Shaping a minibinder against a bacterial tetratricopeptide repeat protein

The target is a bacterial tetratricopeptide repeat protein. Its binding site is a mostly helical surface where hydrophobic side chains lie among charged and polar ones.

Target sequence: MPQKSSPKKKMSPAEQRELDVQIGFVEGLVRRDPGYVDALQLLGDNYTRRGRYNEGLEVDERLAQLEPQNALVFYNLACSYSLTDQFDRAVRALKKAIKLGYRDFNWLTKDPDLRKLRKHPSFQDIAETVRQLKNGQA

The starting binder, 66 residues long: SREELEKEVEKQKEFLREKLKDGTISEEVVDRLIALLAKFVEQGGSPESVREFVRQGLEQAKEEAQ

Folding the sequences together gives this model.
């Protein structure tokens, strides 16, 4: 299950246009079926890749309502909160993801979407939790 | 399995090309759906989710053509 990511590479104008076309198409899928989880996941990823972070956050909030037991959904929600500078909410979402079973801690420490969160003082609680789980691996 | 998923993706691409031939969708729409299928597979799709995505994508494409 892939985590959502922001753009790491400069996107060419042609790539931007293609992504905008894809966004419009997937928006149509979601308009037809607002509970279509797979389309929402794709739309959220596309918004974040395009740098439309507030729209990505709205999608991730909807996904959290639709799939409240899905750890990856809450991980992606934390990323969207980090990208929109809502660090207390990002910590709460990340704690929820870990409670639900999220364990890819190597990626968590490298994910560019969490860079600002990792520098924020509120992340210290998460860092301790990760350290304890790595030691126990349970 | 990954092999079953990739096989289903190829089957759906062929299905989309038949819809191009019968005039249901344009070549541009086929290319768009195929590109989105690659991303859908990356999300961890199953053969069934791939079939559902293509079905929903065709319905959306028909609406856009109107």
């Amino acid at each position: 299950m892939p985590q959502k990511s922001s753009p790491k590479k400069k996107m060419s104008p042609a790539e931007q246009r293609e992504l905008d076309v894809q966004i419009g198409f997937v928006e149509g899928l979601v308009r037809r079926d607002p509970g279509y989880v797979d389309a929402l996941q794709l739309l959220g990823d596309n918004y974040t890749r395009r740098g439309r972070y507030n729209e990505g956050l709205e999608v991730d909030e909807r996904l959290a309502q639709l799939e409240p037991q899905n750890a990856l959904v809450f991980y992606n929600l934390a990323c969207s909160y980090s990208l929109t500078d809502q660090f207390d909410r990002a910590v709460r979402a990340l704690k929820k993801a870990i409670k639900l079973g999220y364990r890819d801690f190597n990626w968590l420490t490298k994910d560019p979407d969490l860079r600002k969160l990792r520098k924020h003082p509120s992340f210290q609680d998460i860092a301790e939790t990760v350290r304890q789980l790595k030691n126990g691996q349970a | 399995s990954r092999e079953e998923l990739e096989k289903e993706v190829e089957k759906q691409k062929e299905f989309l090309r038949e819809k191009l031939k019968d005039g249901t969708i344009s070549e541009e729409v086929v290319d768009r759906l195929i590109a989105l299928l690659a991303k859908f597979v990356e999300q961890g799709g199953s053969p069934e989710s791939v079939r559902e995505f293509v079905r929903q994508g065709l319905e959306q494409a028909k609406e856009e053509a109107q």

The binder's second and third helices face the site. All structures and shifts in binding here come from computation, not measurement. Each mutant is compared with the baseline, the best design so far.

Do Q43->I and Q60->I together improve recognition? Binder Q43, in helix 2, touches target P2, Q41 and L42, hydrogen-bonding to the L42 backbone; Q60, in helix 3, lies against target F25, G28, L29 and R32. No, predicted recognition worsens. I60 keeps those neighbours, while I43 meets target P2 and D38 and loses the hydrogen bond. Either change could be responsible.

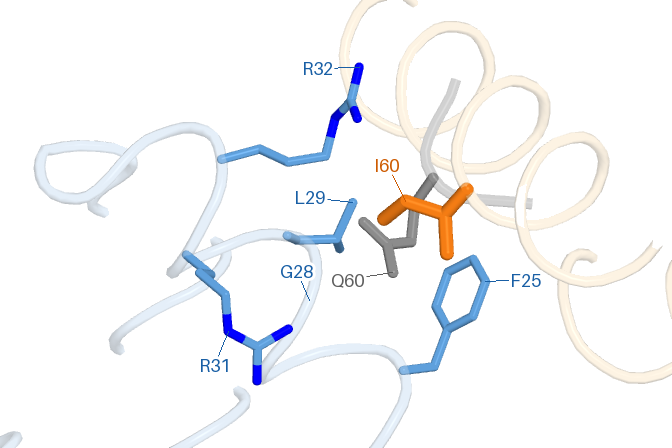
Q60->I beside target F25, G28, L29 and R32, with the old side chain gray, the new one orange and target residues blue. Each close-up shows one of several predicted models, with close polar atoms joined by dashes; a bond that most other predictions lack is treated as absent in the text.

Is Q56->M, where helix 3 rests on target Y36, affinity-enhancing, reducing or neutral? Affinity-reducing, by prediction. Methionine still touches Y36, but binder E63 slips off target R32. Glutamine's polar tip may suit this spot better.

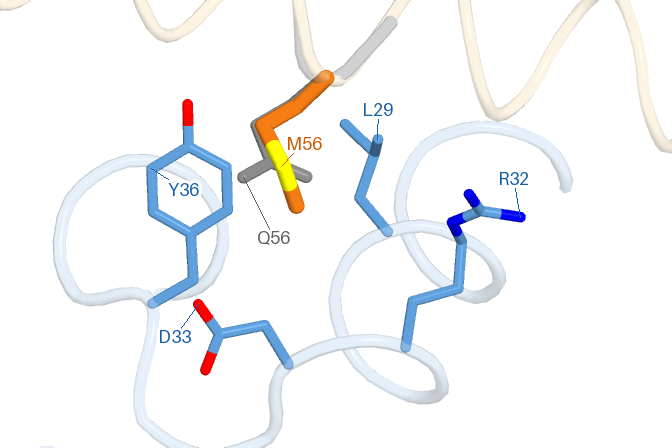
Q56->M near target L29, R32 and Y36.

Good or bad for binding: Q60->I alone, replacing the glutamine that spans target F25 to R32? Predicted to be very bad. The binder can no longer be placed reliably. A stiff, branched side chain may fit poorly here, though why the double mutant suffers less is unclear.

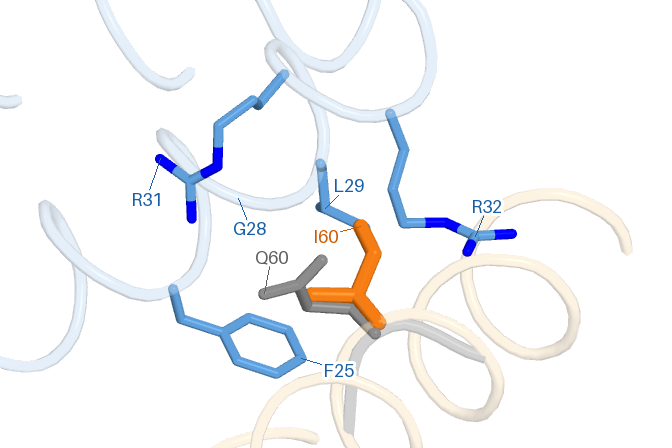
Q60->I laid onto the baseline's pose, beside target F25, G28, L29 and R32.

Would L33->A, shortening a helix 2 leucine that touches target F25, outcompete the baseline? No, it is expected to lose heavily. No trustworthy bound arrangement emerges. Alanine probably leaves a gap against F25 or within the binder itself.

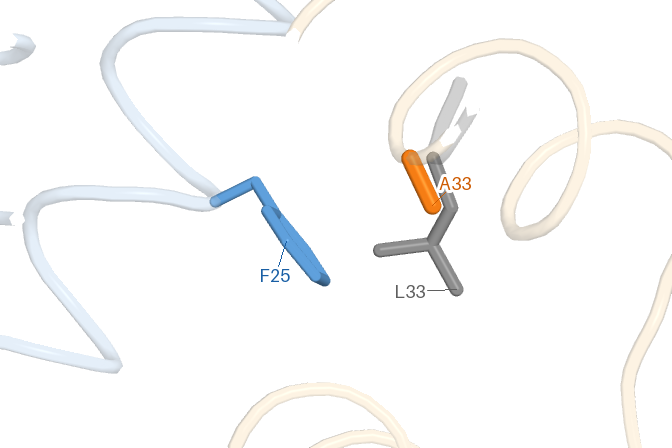
L33->A beside target F25.

If we introduce K39->W, replacing a helix 2 lysine near target R49, does binding go down? No, predicted binding goes up, and this mutant becomes the baseline. W39 lies against target Q41 and L42, and binder F53 reaches target L29, although binder Q43 lets go of L42. The likely benefits are less repulsion between positive charges and more buried surface.

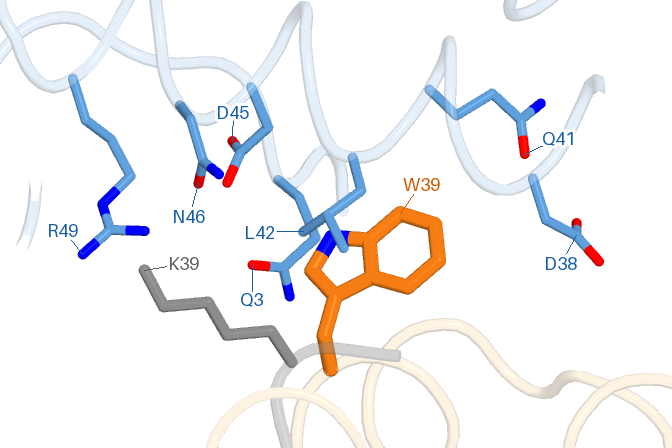
K39->W among target Q41, L42, D45 and R49.

Does L33->F, at the leucine touching target F25, improve recognition? No, modelled recognition worsens sharply. Phenylalanine still meets F25, so the contacts offer no explanation. With alanine also faring badly, the position seems to need leucine's size and shape.

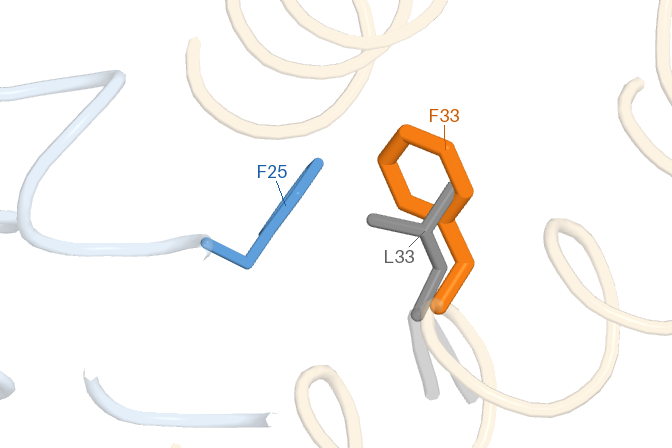
L33->F beside target F25.

How would you categorise F53->I, where helix 3 presses on target L29 and L42? It is predicted to reduce affinity. I53 keeps L29 and gains a backbone hydrogen bond to target Y36, but loses L42. The larger ring probably bridges the target's leucines better.

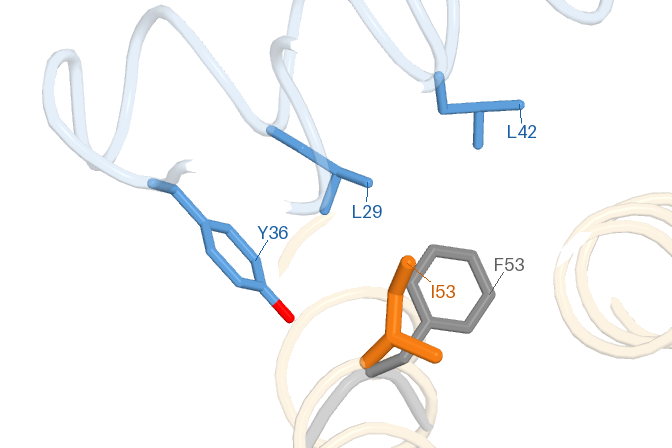
F53->I among target L29, Y36 and L42.

Good or bad for binding: S49->R with E59->L, at helix 3 positions that only graze target D38 and R32, respectively? Good, by prediction, and both changes join the baseline. Binder R49 forms a salt bridge with D38, and L59 rests against target R32. Charge pairing and nonpolar contact with the arginine's stem could each contribute.

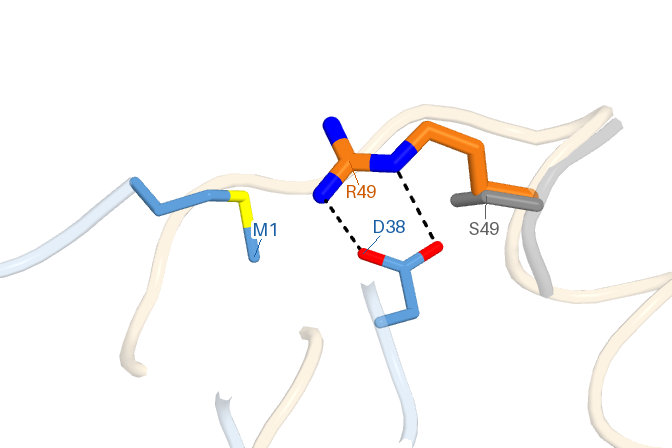
S49->R near target M1 and D38.

Would G45->K, at a binder loop position with no lasting target contact, outcompete the baseline? Yes, it is expected to, and it is carried forward. K45 forms a salt bridge with target D38 and a hydrogen bond with Q41, while binder R49 settles against D38. The gain could come from these contacts or from replacing a flexible glycine.

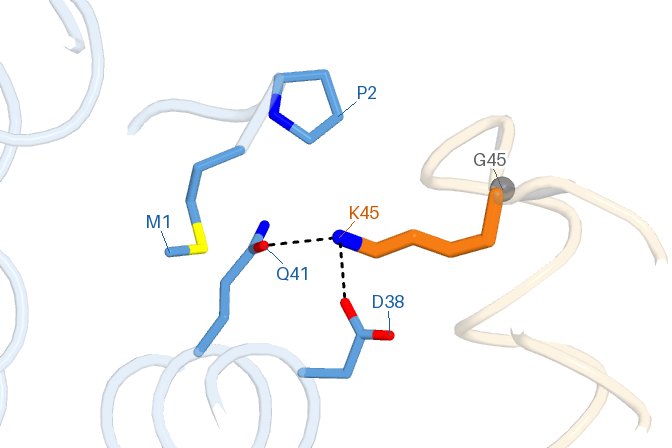
G45->K near target D38 and Q41.

If we introduce R49->K at the binder arginine paired with target D38, does binding drop? No, predicted binding holds steady, and the baseline keeps arginine. Lysine makes the same salt bridge, suggesting that either positive side chain serves.

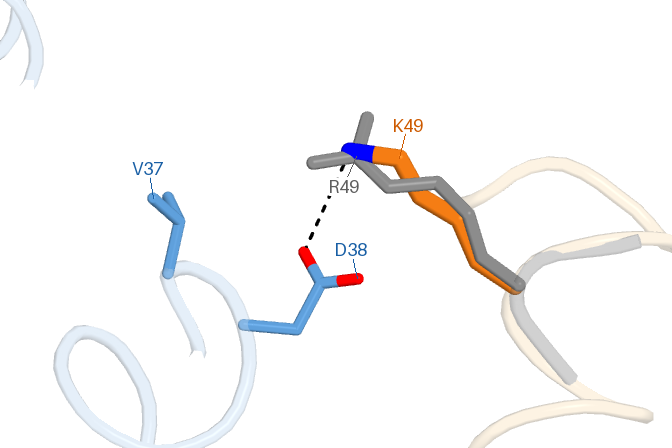
R49->K beside target V37 and D38.

Does K45->A, removing the loop lysine that engages target D38 and Q41, improve recognition? No, computed recognition is about the same, and K45 stays. Alanine makes no lasting contact, so the lysine's interactions appear dispensable. The earlier gain may owe more to a loop stiffened by losing glycine.

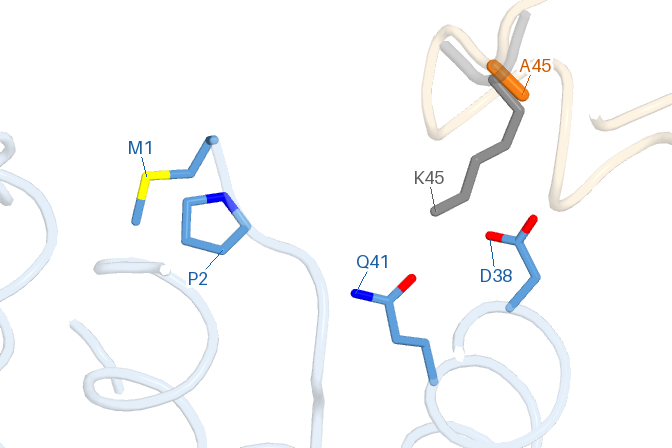
K45->A near target D38 and Q41.

Is T24->E with L59->E enhancing, reducing or neutral? Binder T24 sits in a loop without steady target contact, while L59 leans on target R32. Predicted affinity is roughly unchanged, and neither is kept. E24 stays unengaged, E59 only brushes R32, and binder Q56 gains a hydrogen bond to that arginine. This hints that S49->R mattered more in the earlier pair, without isolating it.

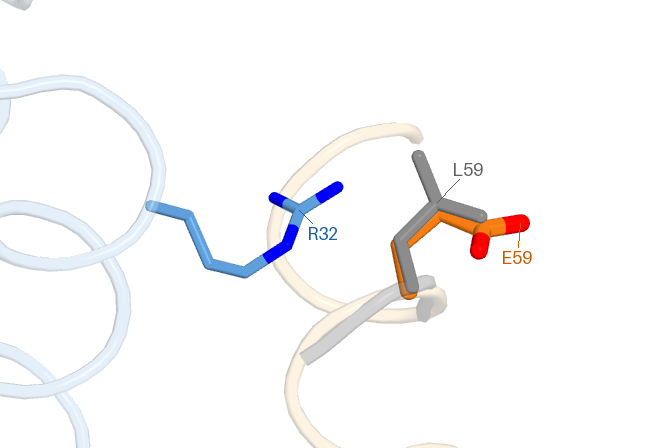
L59->E beside target R32.

Good or bad for binding: W39->F with G57->W? Binder W39 covers target Q41 and L42, and G57, in helix 3, scarcely reaches target F25 and L29. Bad, according to the prediction. F39 retains only L42. W57 contacts F25 and L29, while binder R32, L33 and L36 all lose F25. The smaller ring at 39, crowding at 57, or both could be the cause.

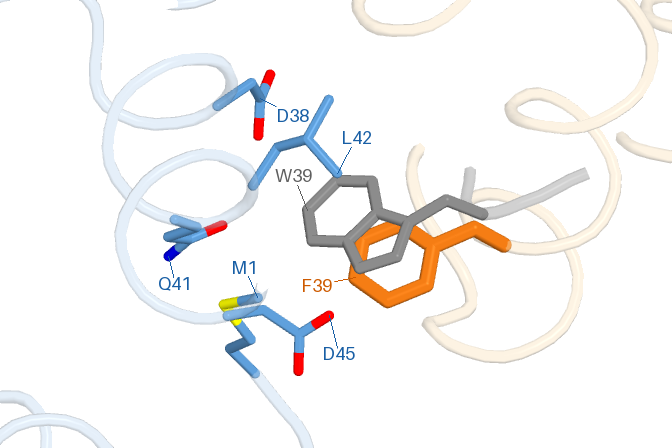
W39->F near target Q41, L42 and D45.

Would L59->Q, at the leucine resting on target R32, outcompete the baseline? Plausibly not; they are predicted to be evenly matched, so leucine remains. Binder Q59 and Q56 both hydrogen-bond to that arginine while Q60 loses touch with it, perhaps an even trade.

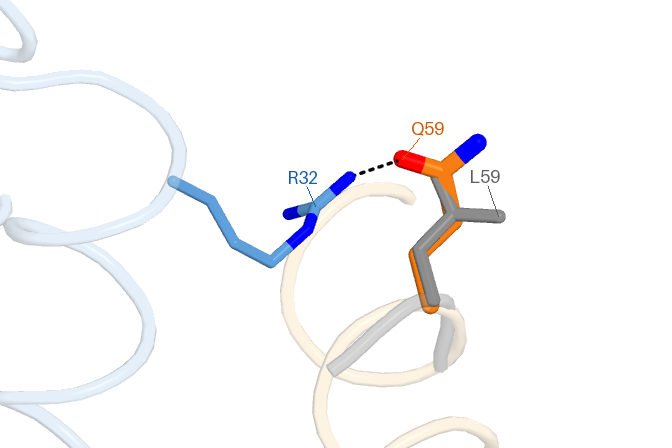
L59->Q beside target R32.

If we introduce G57->Y at the glycine skimming target F25 and L29, does binding fall? No, modelled binding holds about level, and glycine stays. Y57 contacts F25, and binder R32, L33 and L36 again lose it. Because that rearrangement is tolerated here, suspicion for the double mutant's decline shifts toward W39->F, though tryptophan at 57 might simply be too large.

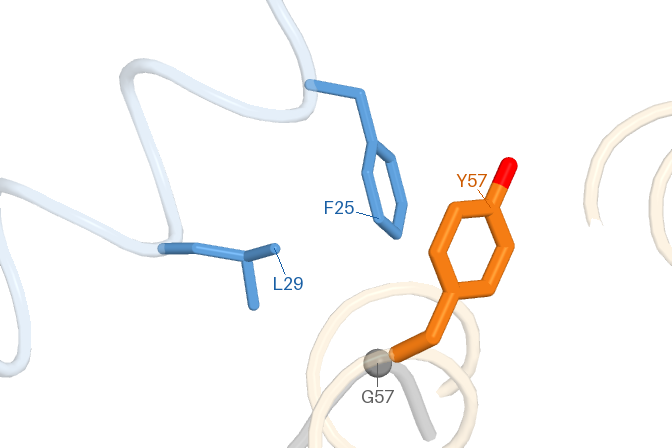
G57->Y beside target F25 and L29.

Does E63->K, reversing a helix 3 charge that now only brushes target R32, improve recognition? No, predicted recognition is essentially unaffected, and the baseline stands. Lysine also hardly reaches the arginine, so charge here probably matters little.

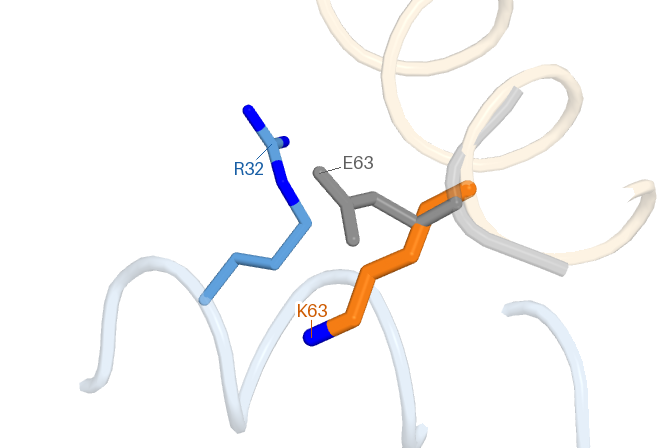
E63->K near target R32.

Which category fits L59->K, placing a positive charge where leucine meets target R32? Affinity-neutral, as computed, so it is not adopted. K59 still lies along the arginine, and binder L36 picks up target V26. Lysine's flexible stem may preserve contact while its charge points away.

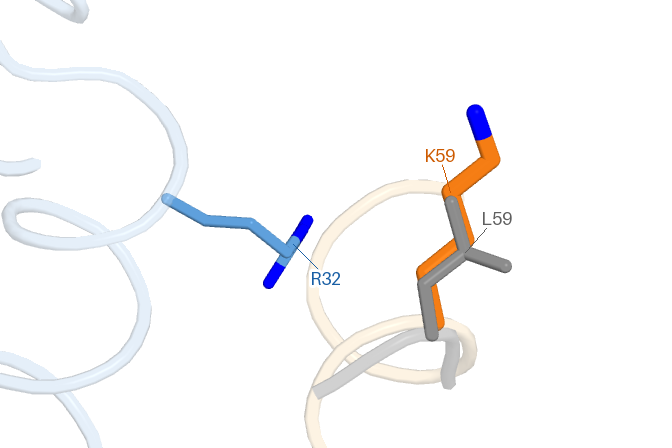
L59->K beside target R32.

The best design overall carries K39->W, G45->K, S49->R and E59->L. It is predicted to bind far better than the start, and its interface is modelled with confidence.

Its sequence: SREELEKEVEKQKEFLREKLKDGTISEEVVDRLIALLAWFVEQGKSPERVREFVRQGLLQAKEEAQ

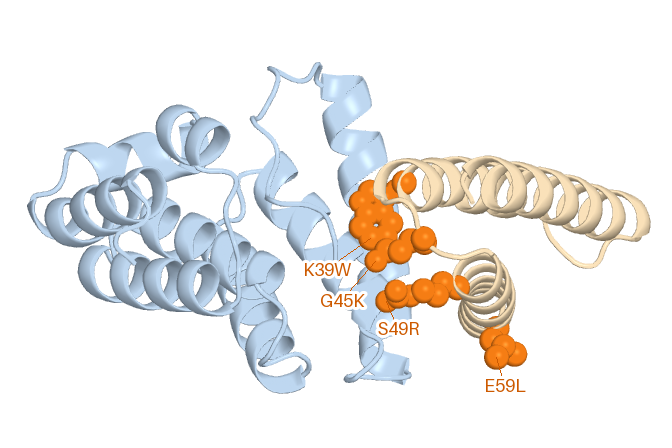
The final complex, with the target pale blue, the binder pale orange and side chains that differ from the start as orange spheres.

What does this target want from a binder? The predictions favor well-fitted cover for target F25, L29 and L42. On the binder, that means leucine at 33, phenylalanine at 53, glutamine at 60, and tryptophan at 39 in place of a positive charge near target R49. Glutamine is also preferred to methionine at binder 56, against target Y36.

Around target D38, the predictions favor arginine or lysine at binder 49, and lysine or alanine over glycine at 45. Binder 59 and 63, facing target R32, tolerate either charge, and 57 accepts glycine or tyrosine. The changes to avoid are alanine or phenylalanine at 33, isoleucine at 53 or 60, and W39->F combined with G57->W.